# Designing a minibinder against restriction endonuclease subunit S

The target was restriction endonuclease subunit S from Gammaproteobacteria, possibly a single domain of it.

Target sequence: MYYIENGIPLINPSHIKNGKIIPNDKLTVSKSKHEELTQYHLRLNDVLLGRRGEMGRCAVVTEKEVGWLCGTGSLFIRPNREKINPFFLELLLSSDSIKKYLENVSQGQTMANLNKSIVGAIPLILPSIEIQNKFFIISEKIDKMKSEFKNAKNRANNLFESLQNQAFSGNL

Starting binder sequence: MKKEKAEKIIDKKLEKLEKMLEKYENKKEVDKLEDIMKDLLDKMFKGVTSVNIEDIIDEDEKLYVN

Co-folded model of the target and the binder:
Amino acid sequence: MYYIENGIPLINPSHIKNGKIIPNDKLTVSKSKHEELTQYHLRLNDVLLGRRGEMGRCAVVTEKEVGWLCGTGSLFIRPNREKINPFFLELLLSSDSIKKYLENVSQGQTMANLNKSIVGAIPLILPSIEIQNKFFIISEKIDKMKSEFKNAKNRANNLFESLQNQAFSGNL
Amino acid sequence: MKKEKAEKIIDKKLEKLEKMLEKYENKKEVDKLEDIMKDLLDKMFKGVTSVNIEDIIDEDEKLYVN
């Protein structure tokens, strides 16, 4: 693979953090190379999963990431949205029970590595779509509340540091 | 546990969580709600009902094997 700067992002497990896709602008491909790899284009509501390293790195593809590339260290699940909410699937795949399961089934290799067969065999209780949507709504509210608390803490810390710096600088 | 009974239990607990979210506004209460939700997700990890990944993953594992 030939990489360029500021091309189309290629997503591997290190770019999947806390349910979000964070690309590296130096790990991108040209438009020409991207057009050669159409089967690996990410689509809206794909669930991207890291297949190497730390188990349970996953994220739902949103409007921002549409058209980016799935890297060789990743795989994606293109869910039937009539049966499963993609954000619910992401919550399940990142759960402690499924992380432990995936670690166990990948045991005995030098490096943990998932394939389609292993991921397809993951045992799930799949509730009605209505219940799955309730999980998503609740999770989204919790994330919003956590973000608001973090922002308030950051503002308080920034003010404290500013006041501290002013006290020291006032001797000049 | 039968699916229908498990769904009723889960639905009842989710309704309780929604009510708690309307009341809770601090970090300690939010962390408690998140723990309850994670516990519910873990309890759902049983049985075999999966998305058929072979229907939707079209050789992304071959992207960089050339």

Every structure and binding outcome here came from prediction, and none was measured.

## The two helices and the binder's tail

In trial 1, I10V+L14F+E61T+Y64L probably left the binder holding the target far less tightly, according to the prediction. In the starting design, the binder's first helix had rested I10 against target F135, and L14 against target F135 and I138. Binder E61 and Y64 had no consistent partners. The variant could not be placed reliably, so its contacts were unknown. Disturbance of the hydrophobic pair was a plausible cause, but no substitution was isolated.

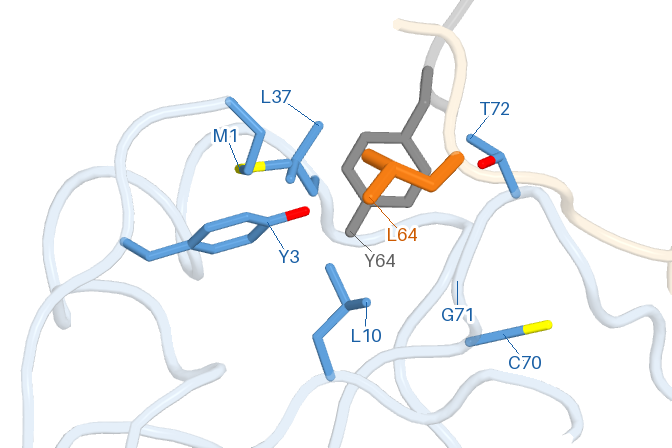
Y64L, overlaid on the earlier pose near target C70, G71 and T72, with the old side chain gray, the new one orange and target residues blue. Each close-up shows one of several predicted models, with close polar atoms joined by dashes; the text counts only contacts that most of the models share.

Trial 2, L33K+M37A+L40H, was strongly unfavorable for predicted binding. On the binder's second helix, L33 had grazed target I142, M37 had lain against target F135 and I138, and L40 had met target F135. Again no dependable pose emerged. Adding a charge, shortening a side chain and introducing a polar ring may together have spoiled this nonpolar face. The starting sequence remained the working design.

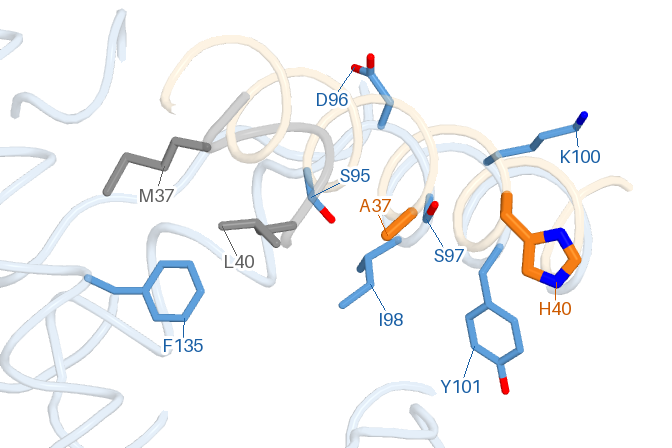
M37A+L40H, overlaid on the earlier pose near target S97, I98, Y101 and F135.

In trial 3, the K27E+D55S+D60G+N66D variant, modelled with the target, was seemingly a stronger binder. At the start of the second helix, E27 kept the old lysine's contact with target F149 and added a salt bridge to target K153, a natural partner for an acid. Further along the binder, the backbone of S55 hydrogen-bonded to target K83, and D66 hydrogen-bonded to target Y40 while touching T72. Binder G60, like the aspartate before it, had no regular partner. Credit could not be divided, and all four substitutions entered the working design.

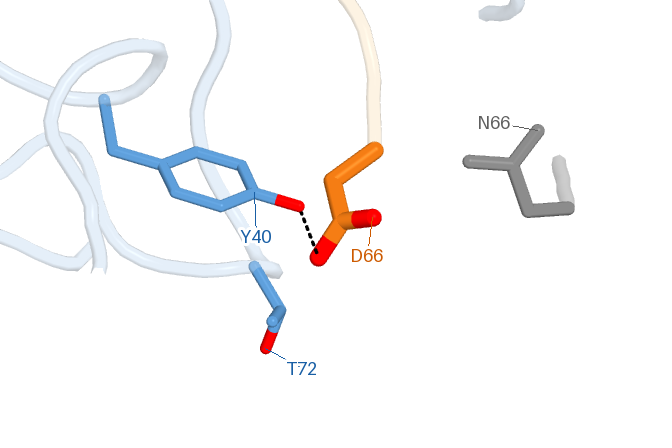
N66D beside target Y40 and T72, with the old binder overlaid on the new pose.

In the presence of E61V, trial 4, predicted binding appeared diminished. In the binder's strand, E61 had lain against target R78, whereas valine met target L75, K116 and V119. Elsewhere, binder I10 lost target F135 and binder I53 lost target V119. The new nonpolar contacts apparently did not repay the rearrangement, and glutamate stayed for the time being.

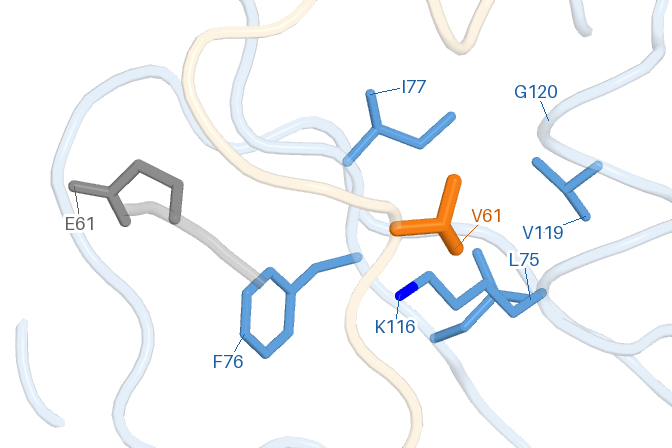
E61V near target L75, K116 and V119, with the old binder overlaid on the new pose.

## The long loop and the helical face

In trial 5, N52Y probably tightened binding, as modelled. In the loop after the binder's second helix, N52 had touched target A121. Tyrosine kept that contact and reached target P123 too. Aromatic rings often sit well against proline, which may explain the gain, although several helix contacts also shifted. Y52 joined the working design.

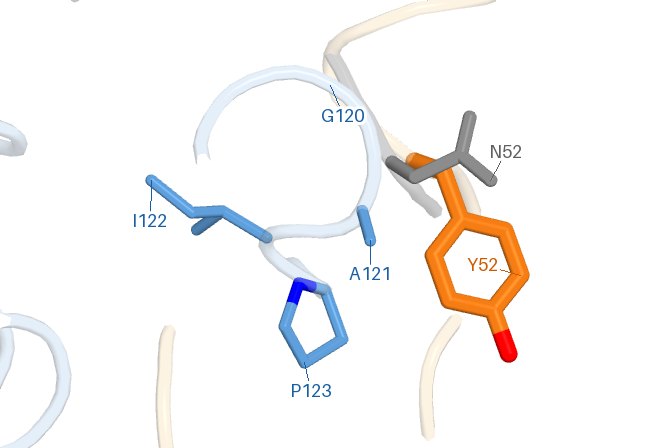
N52Y beside target A121 and P123.

M37G, in trial 6, was highly unfavorable in the prediction, and was discarded. Binder M37 had spanned target F135, I138, S139 and I142, while glycine only brushed F135. Removing the side chain presumably left a hollow in the interface, and glycine also tends to destabilize helices. This agreed with trial 2, which had included alanine here.

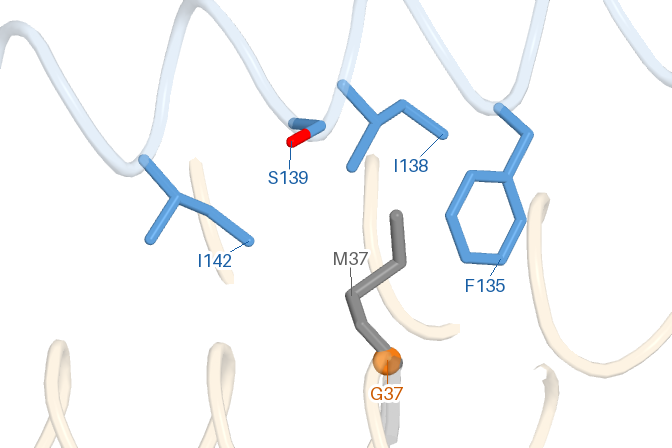
M37G facing target F135, I138, S139 and I142.

The E7R variant of trial 7 was seemingly a much weaker binder when modelled with the target. Early in the first helix, binder E7 had nestled against target P127 and I131 and hydrogen-bonded to the backbone of target S128. Arginine merely skimmed target L126, and the salt bridge from binder D11 to target K134 disappeared as well. A carboxylate can accept a hydrogen bond from a backbone NH, which arginine's side chain cannot, so the site seemed to need an acceptor. E7 was kept.

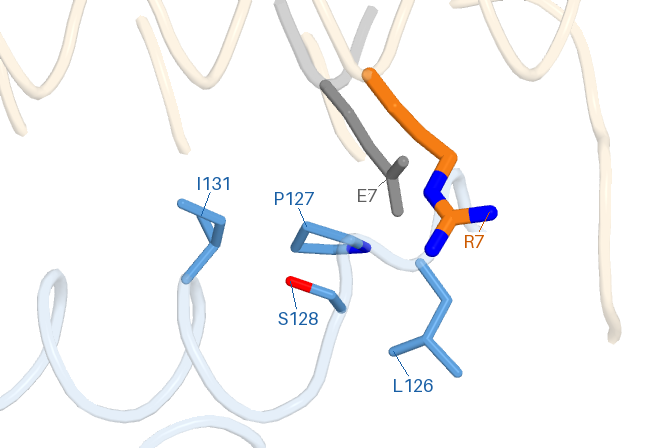
E7R near target L126, P127, S128 and I131.

With L14F present, in trial 8, computed binding appeared greatly diminished. Binder L14 had sat against target K134, F135 and I138, and phenylalanine kept these while adding I131. However, binder E7 lost its contact with target P127 and its bond to S128, and binder K3 lost its bond to the backbone of target L126. The larger ring may have nudged the first helix out of place. Leucine stayed, and the result suggested that L14F had contributed to the outcome of trial 1.

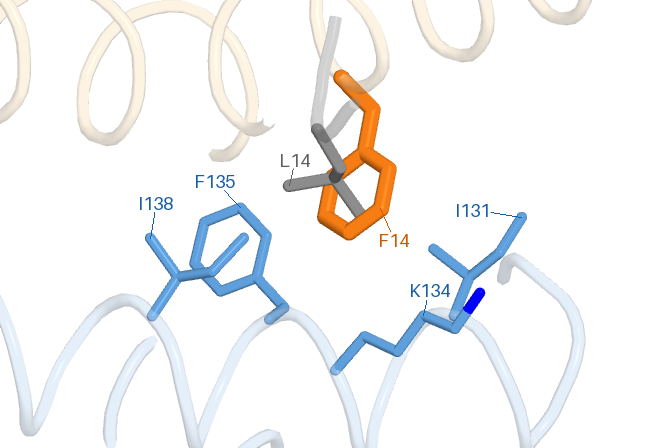
L14F among target I131, K134, F135 and I138.

In trial 9, V48D+Y52N+L63I+V65E probably loosened the modelled binder's grip. Returning binder position 52 to asparagine gave up target P123. Binder L63 had contacted target I77 and K116, but isoleucine only glanced off target Y40, T72 and L75. The new acids at binder positions 48 and 65 stayed as marginal as the valines had been, near target I125 and Y40 respectively. Losing the tyrosine fitted trial 5, though the other substitutions may have mattered too. None was adopted.

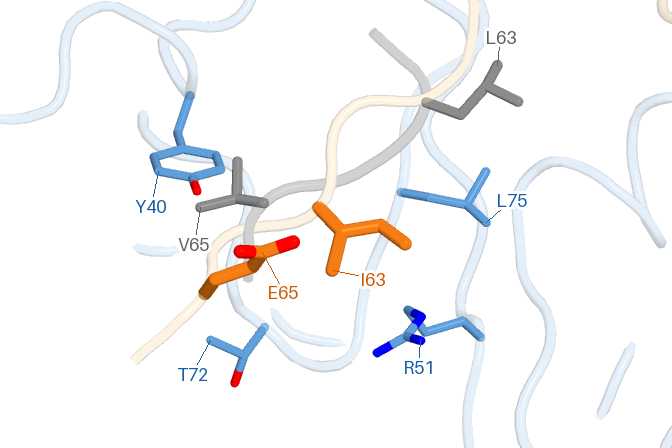
L63I+V65E near target Y40, T72 and L75, with the old binder overlaid on the new pose.

## Both ends of the first helix

L21M, trial 10, was favorable for predicted binding and entered the working design. Late in the binder's first helix, methionine met the same target residues as leucine, K141 and M145. Its flexible, unbranched chain may have fitted them better, but the contacts gave no clear explanation. Elsewhere, binder I10 gained target P127, while binder K3 lost its hydrogen bond to target L126.

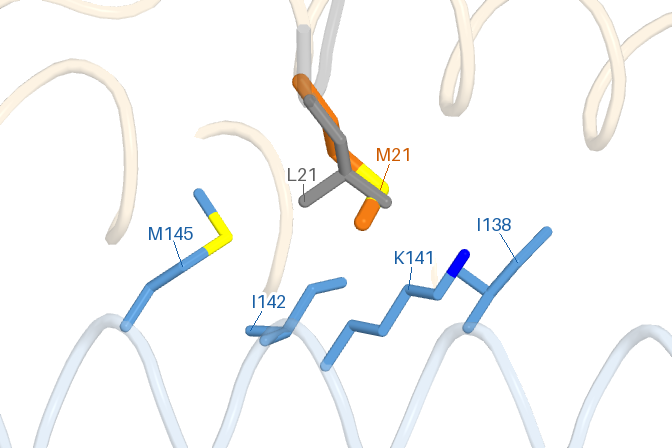
L21M near target I138, K141, I142 and M145.

In trial 11, the modelled E7K variant was seemingly a far weaker binder, and was set aside. Lysine lay against target I125, abandoning the glutamate's contacts with target P127, I131 and S128. Binder I10 also left target P127 and I131, and binder D11 again lost its salt bridge to target K134. The resemblance to E7R strengthened the inference that an acceptor here helped seat the whole helix.

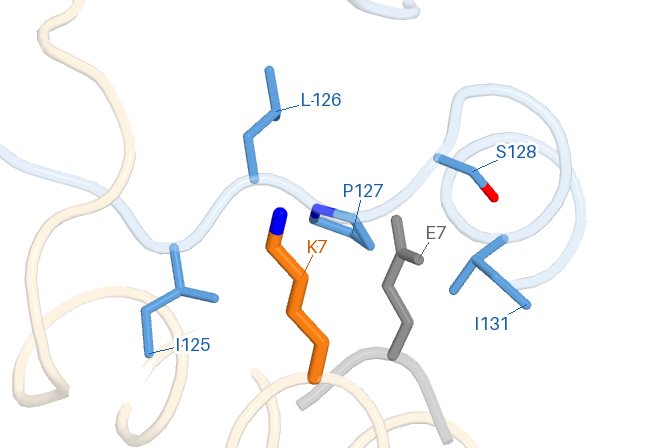
E7K beside the target's I125–S128 loop and I131.

With E25P+M44L+E61V, in trial 12, predicted binding appeared enhanced, and all three were carried forward. In the turn between the binder's helices, E25 had grazed target F149, whereas proline settled against target M145 and may have stiffened the turn. In the second helix, binder L44 kept methionine's contacts with target F88, L92 and P127 and its backbone bond to I125, trading side-chain contact with F135 for I125. Binder V61 touched the target only lightly, at L75 and F76. Since E61V alone had been unfavorable in trial 4, the gain may have come from the other two, or from the changed context.

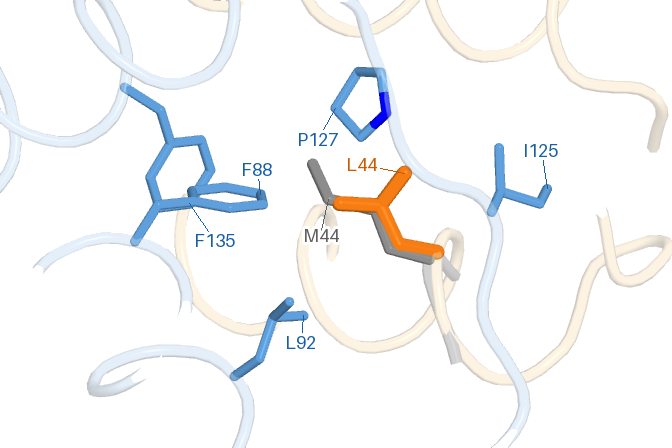
M44L among target F88, L92, I125, P127 and F135.

## The target's strands and the interface rim

In trial 13, I57S probably weakened binding, by the prediction. At the end of the binder's long loop, I57 had leaned on target strand residues I77 and R78. Serine found no lasting partner and the pose shifted, with binder T49 losing target P123 and binder S50 losing its backbone pairing with target L124. The isoleucine seemed to anchor the loop, and it was retained.

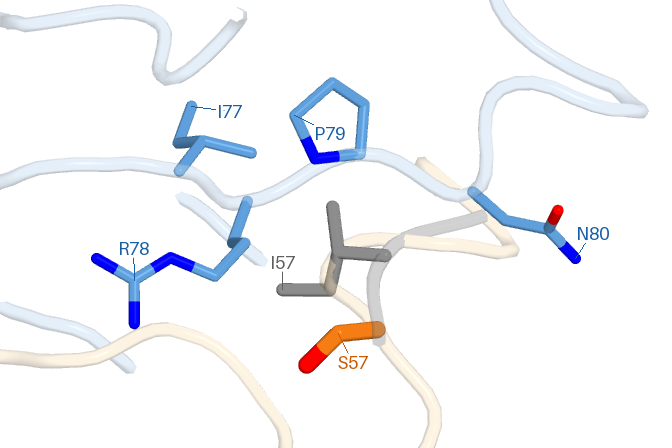
I57S near target I77, R78, P79 and N80.

Trial 14, P25T+E27D+K46T+D66N, was unfavorable for computed binding and was dropped. Binder T25 lost proline's contact with target M145, and binder D27 lost the salt bridge to target K153. Both just brushed target F149. Aspartate carries the same charge as glutamate but may have been too short. Binder position 46 remained peripheral, and position 66 had no steady partner before or after, so the changes at the turn were the likelier cause.

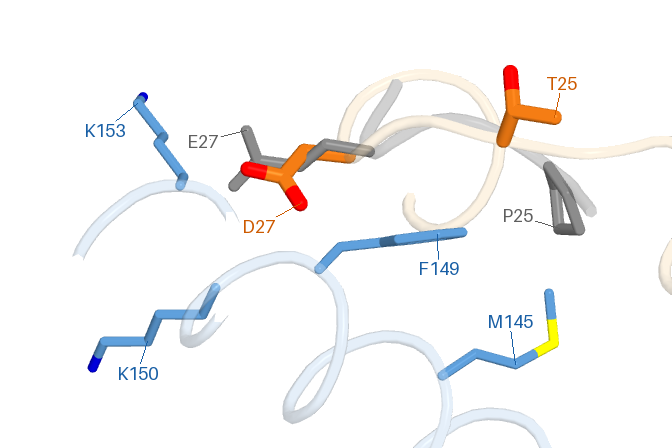
P25T+E27D near target M145, F149 and K153.

The K62R variant of trial 15, modelled in the complex, was seemingly no different as a binder. Binder K62 had skimmed target L75, while arginine rested on target F76. Exchanging one long, positive side chain for another apparently mattered little here, and the working design kept lysine.

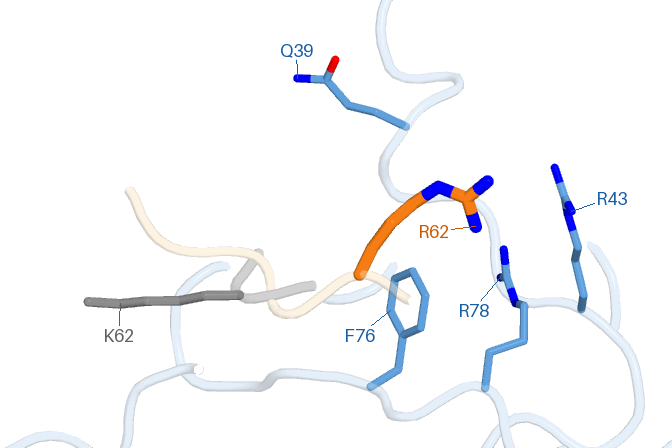
K62R near target F76 and R78, with the old binder overlaid on the new pose.

## The first helix and the target's I125–S128 loop

In the presence of L14A, trial 16, predicted binding appeared sharply diminished. Where binder L14 had engaged target K134, F135 and I138, alanine scarcely reached I138. Taken with L14F, this suggested a site with a narrow size preference, underfilled by alanine and crowded by phenylalanine. Leucine remained.

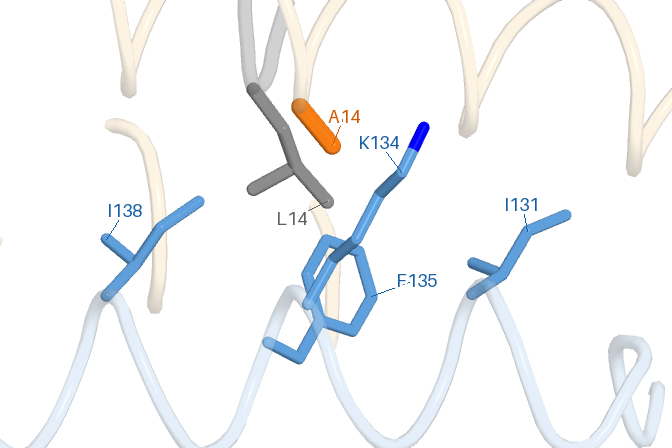
L14A facing target I131, K134, F135 and I138.

In trial 17, E7Y+D31K+L41I+S50Y probably left the modelled binder much less tightly bound, and none was kept. Binder Y7 still met target P127 and I131, but hydrogen-bonded to the backbone of target L126 instead of S128. Binder I41 kept target L92 and F135 but lost leucine's reach to L91 and S95. Binder Y50 touched target P123, giving up serine's hydrogen bonds to the backbone of target L124 and L126. Binder K31 lost the aspartate's faint contact with target K146. No single cause could be assigned, though every replacement of E7 had now lost the S128 bond.

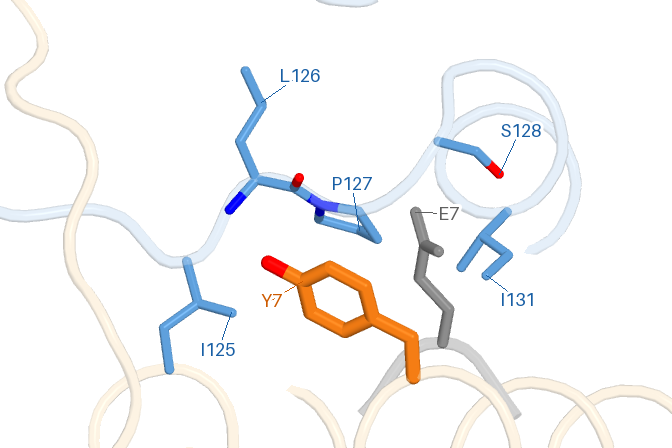
E7Y beside target L126, P127, S128 and I131.

K3L, in trial 18, was unfavorable for predicted binding and was not adopted. Near the binder's N-terminus, K3 had stretched along target I125 and P127 and hydrogen-bonded to the backbone of L126. Leucine only grazed these residues. Trial 10 had improved despite losing that bond, so lysine's long reach may have mattered as much as its amino group.

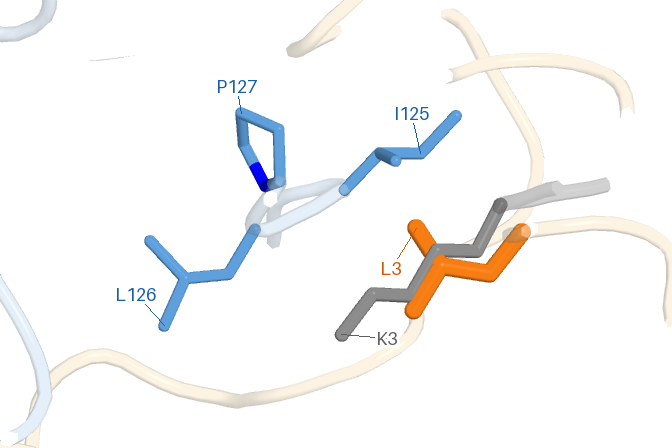
K3L near target I125, L126 and P127.

## The complete interface

The best design was that of trial 12, carrying L21M+E25P+K27E+M44L+N52Y+D55S+D60G+E61V+N66D. Its interface was modelled with confidence, and its predicted binding was far better than that of the start.

Final binder sequence: MKKEKAEKIIDKKLEKLEKMMEKYPNEKEVDKLEDIMKDLLDKLFKGVTSVYIESIIDEGVKLYVD

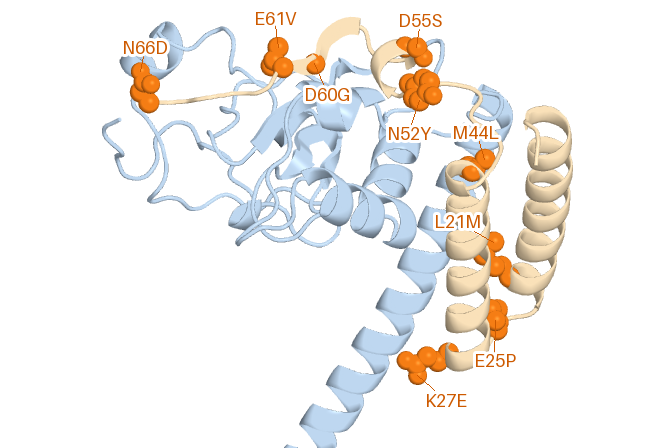
The final complex, with the target pale blue, the binder pale orange and side chains that differ from the start as orange spheres.

The predictions favored closely fitted nonpolar side chains along the target helix bearing F135, I138, I142 and M145, with leucine at binder position 14 and methionine at 21 and 37. Binder L41, L44 and F45 extended this face toward target F88, L92 and Y101, although none was tested alone.

At the target's I125–S128 loop, the predictions favored glutamate at binder position 7 and lysine at 3. Binder D11 and E27 supplied salt bridges to target K134 and K153, with less direct evidence of their worth. The binder's long loop followed the target's G120–L124 stretch through backbone hydrogen bonds, and did best with tyrosine at 52 against target P123 and isoleucine at 57 against target I77 and R78.

The changes to avoid, by these predictions, were a positive charge at binder position 7, a much larger or smaller residue at 14, loss of the side chain at 37, leucine at 3 and a small polar residue at 57.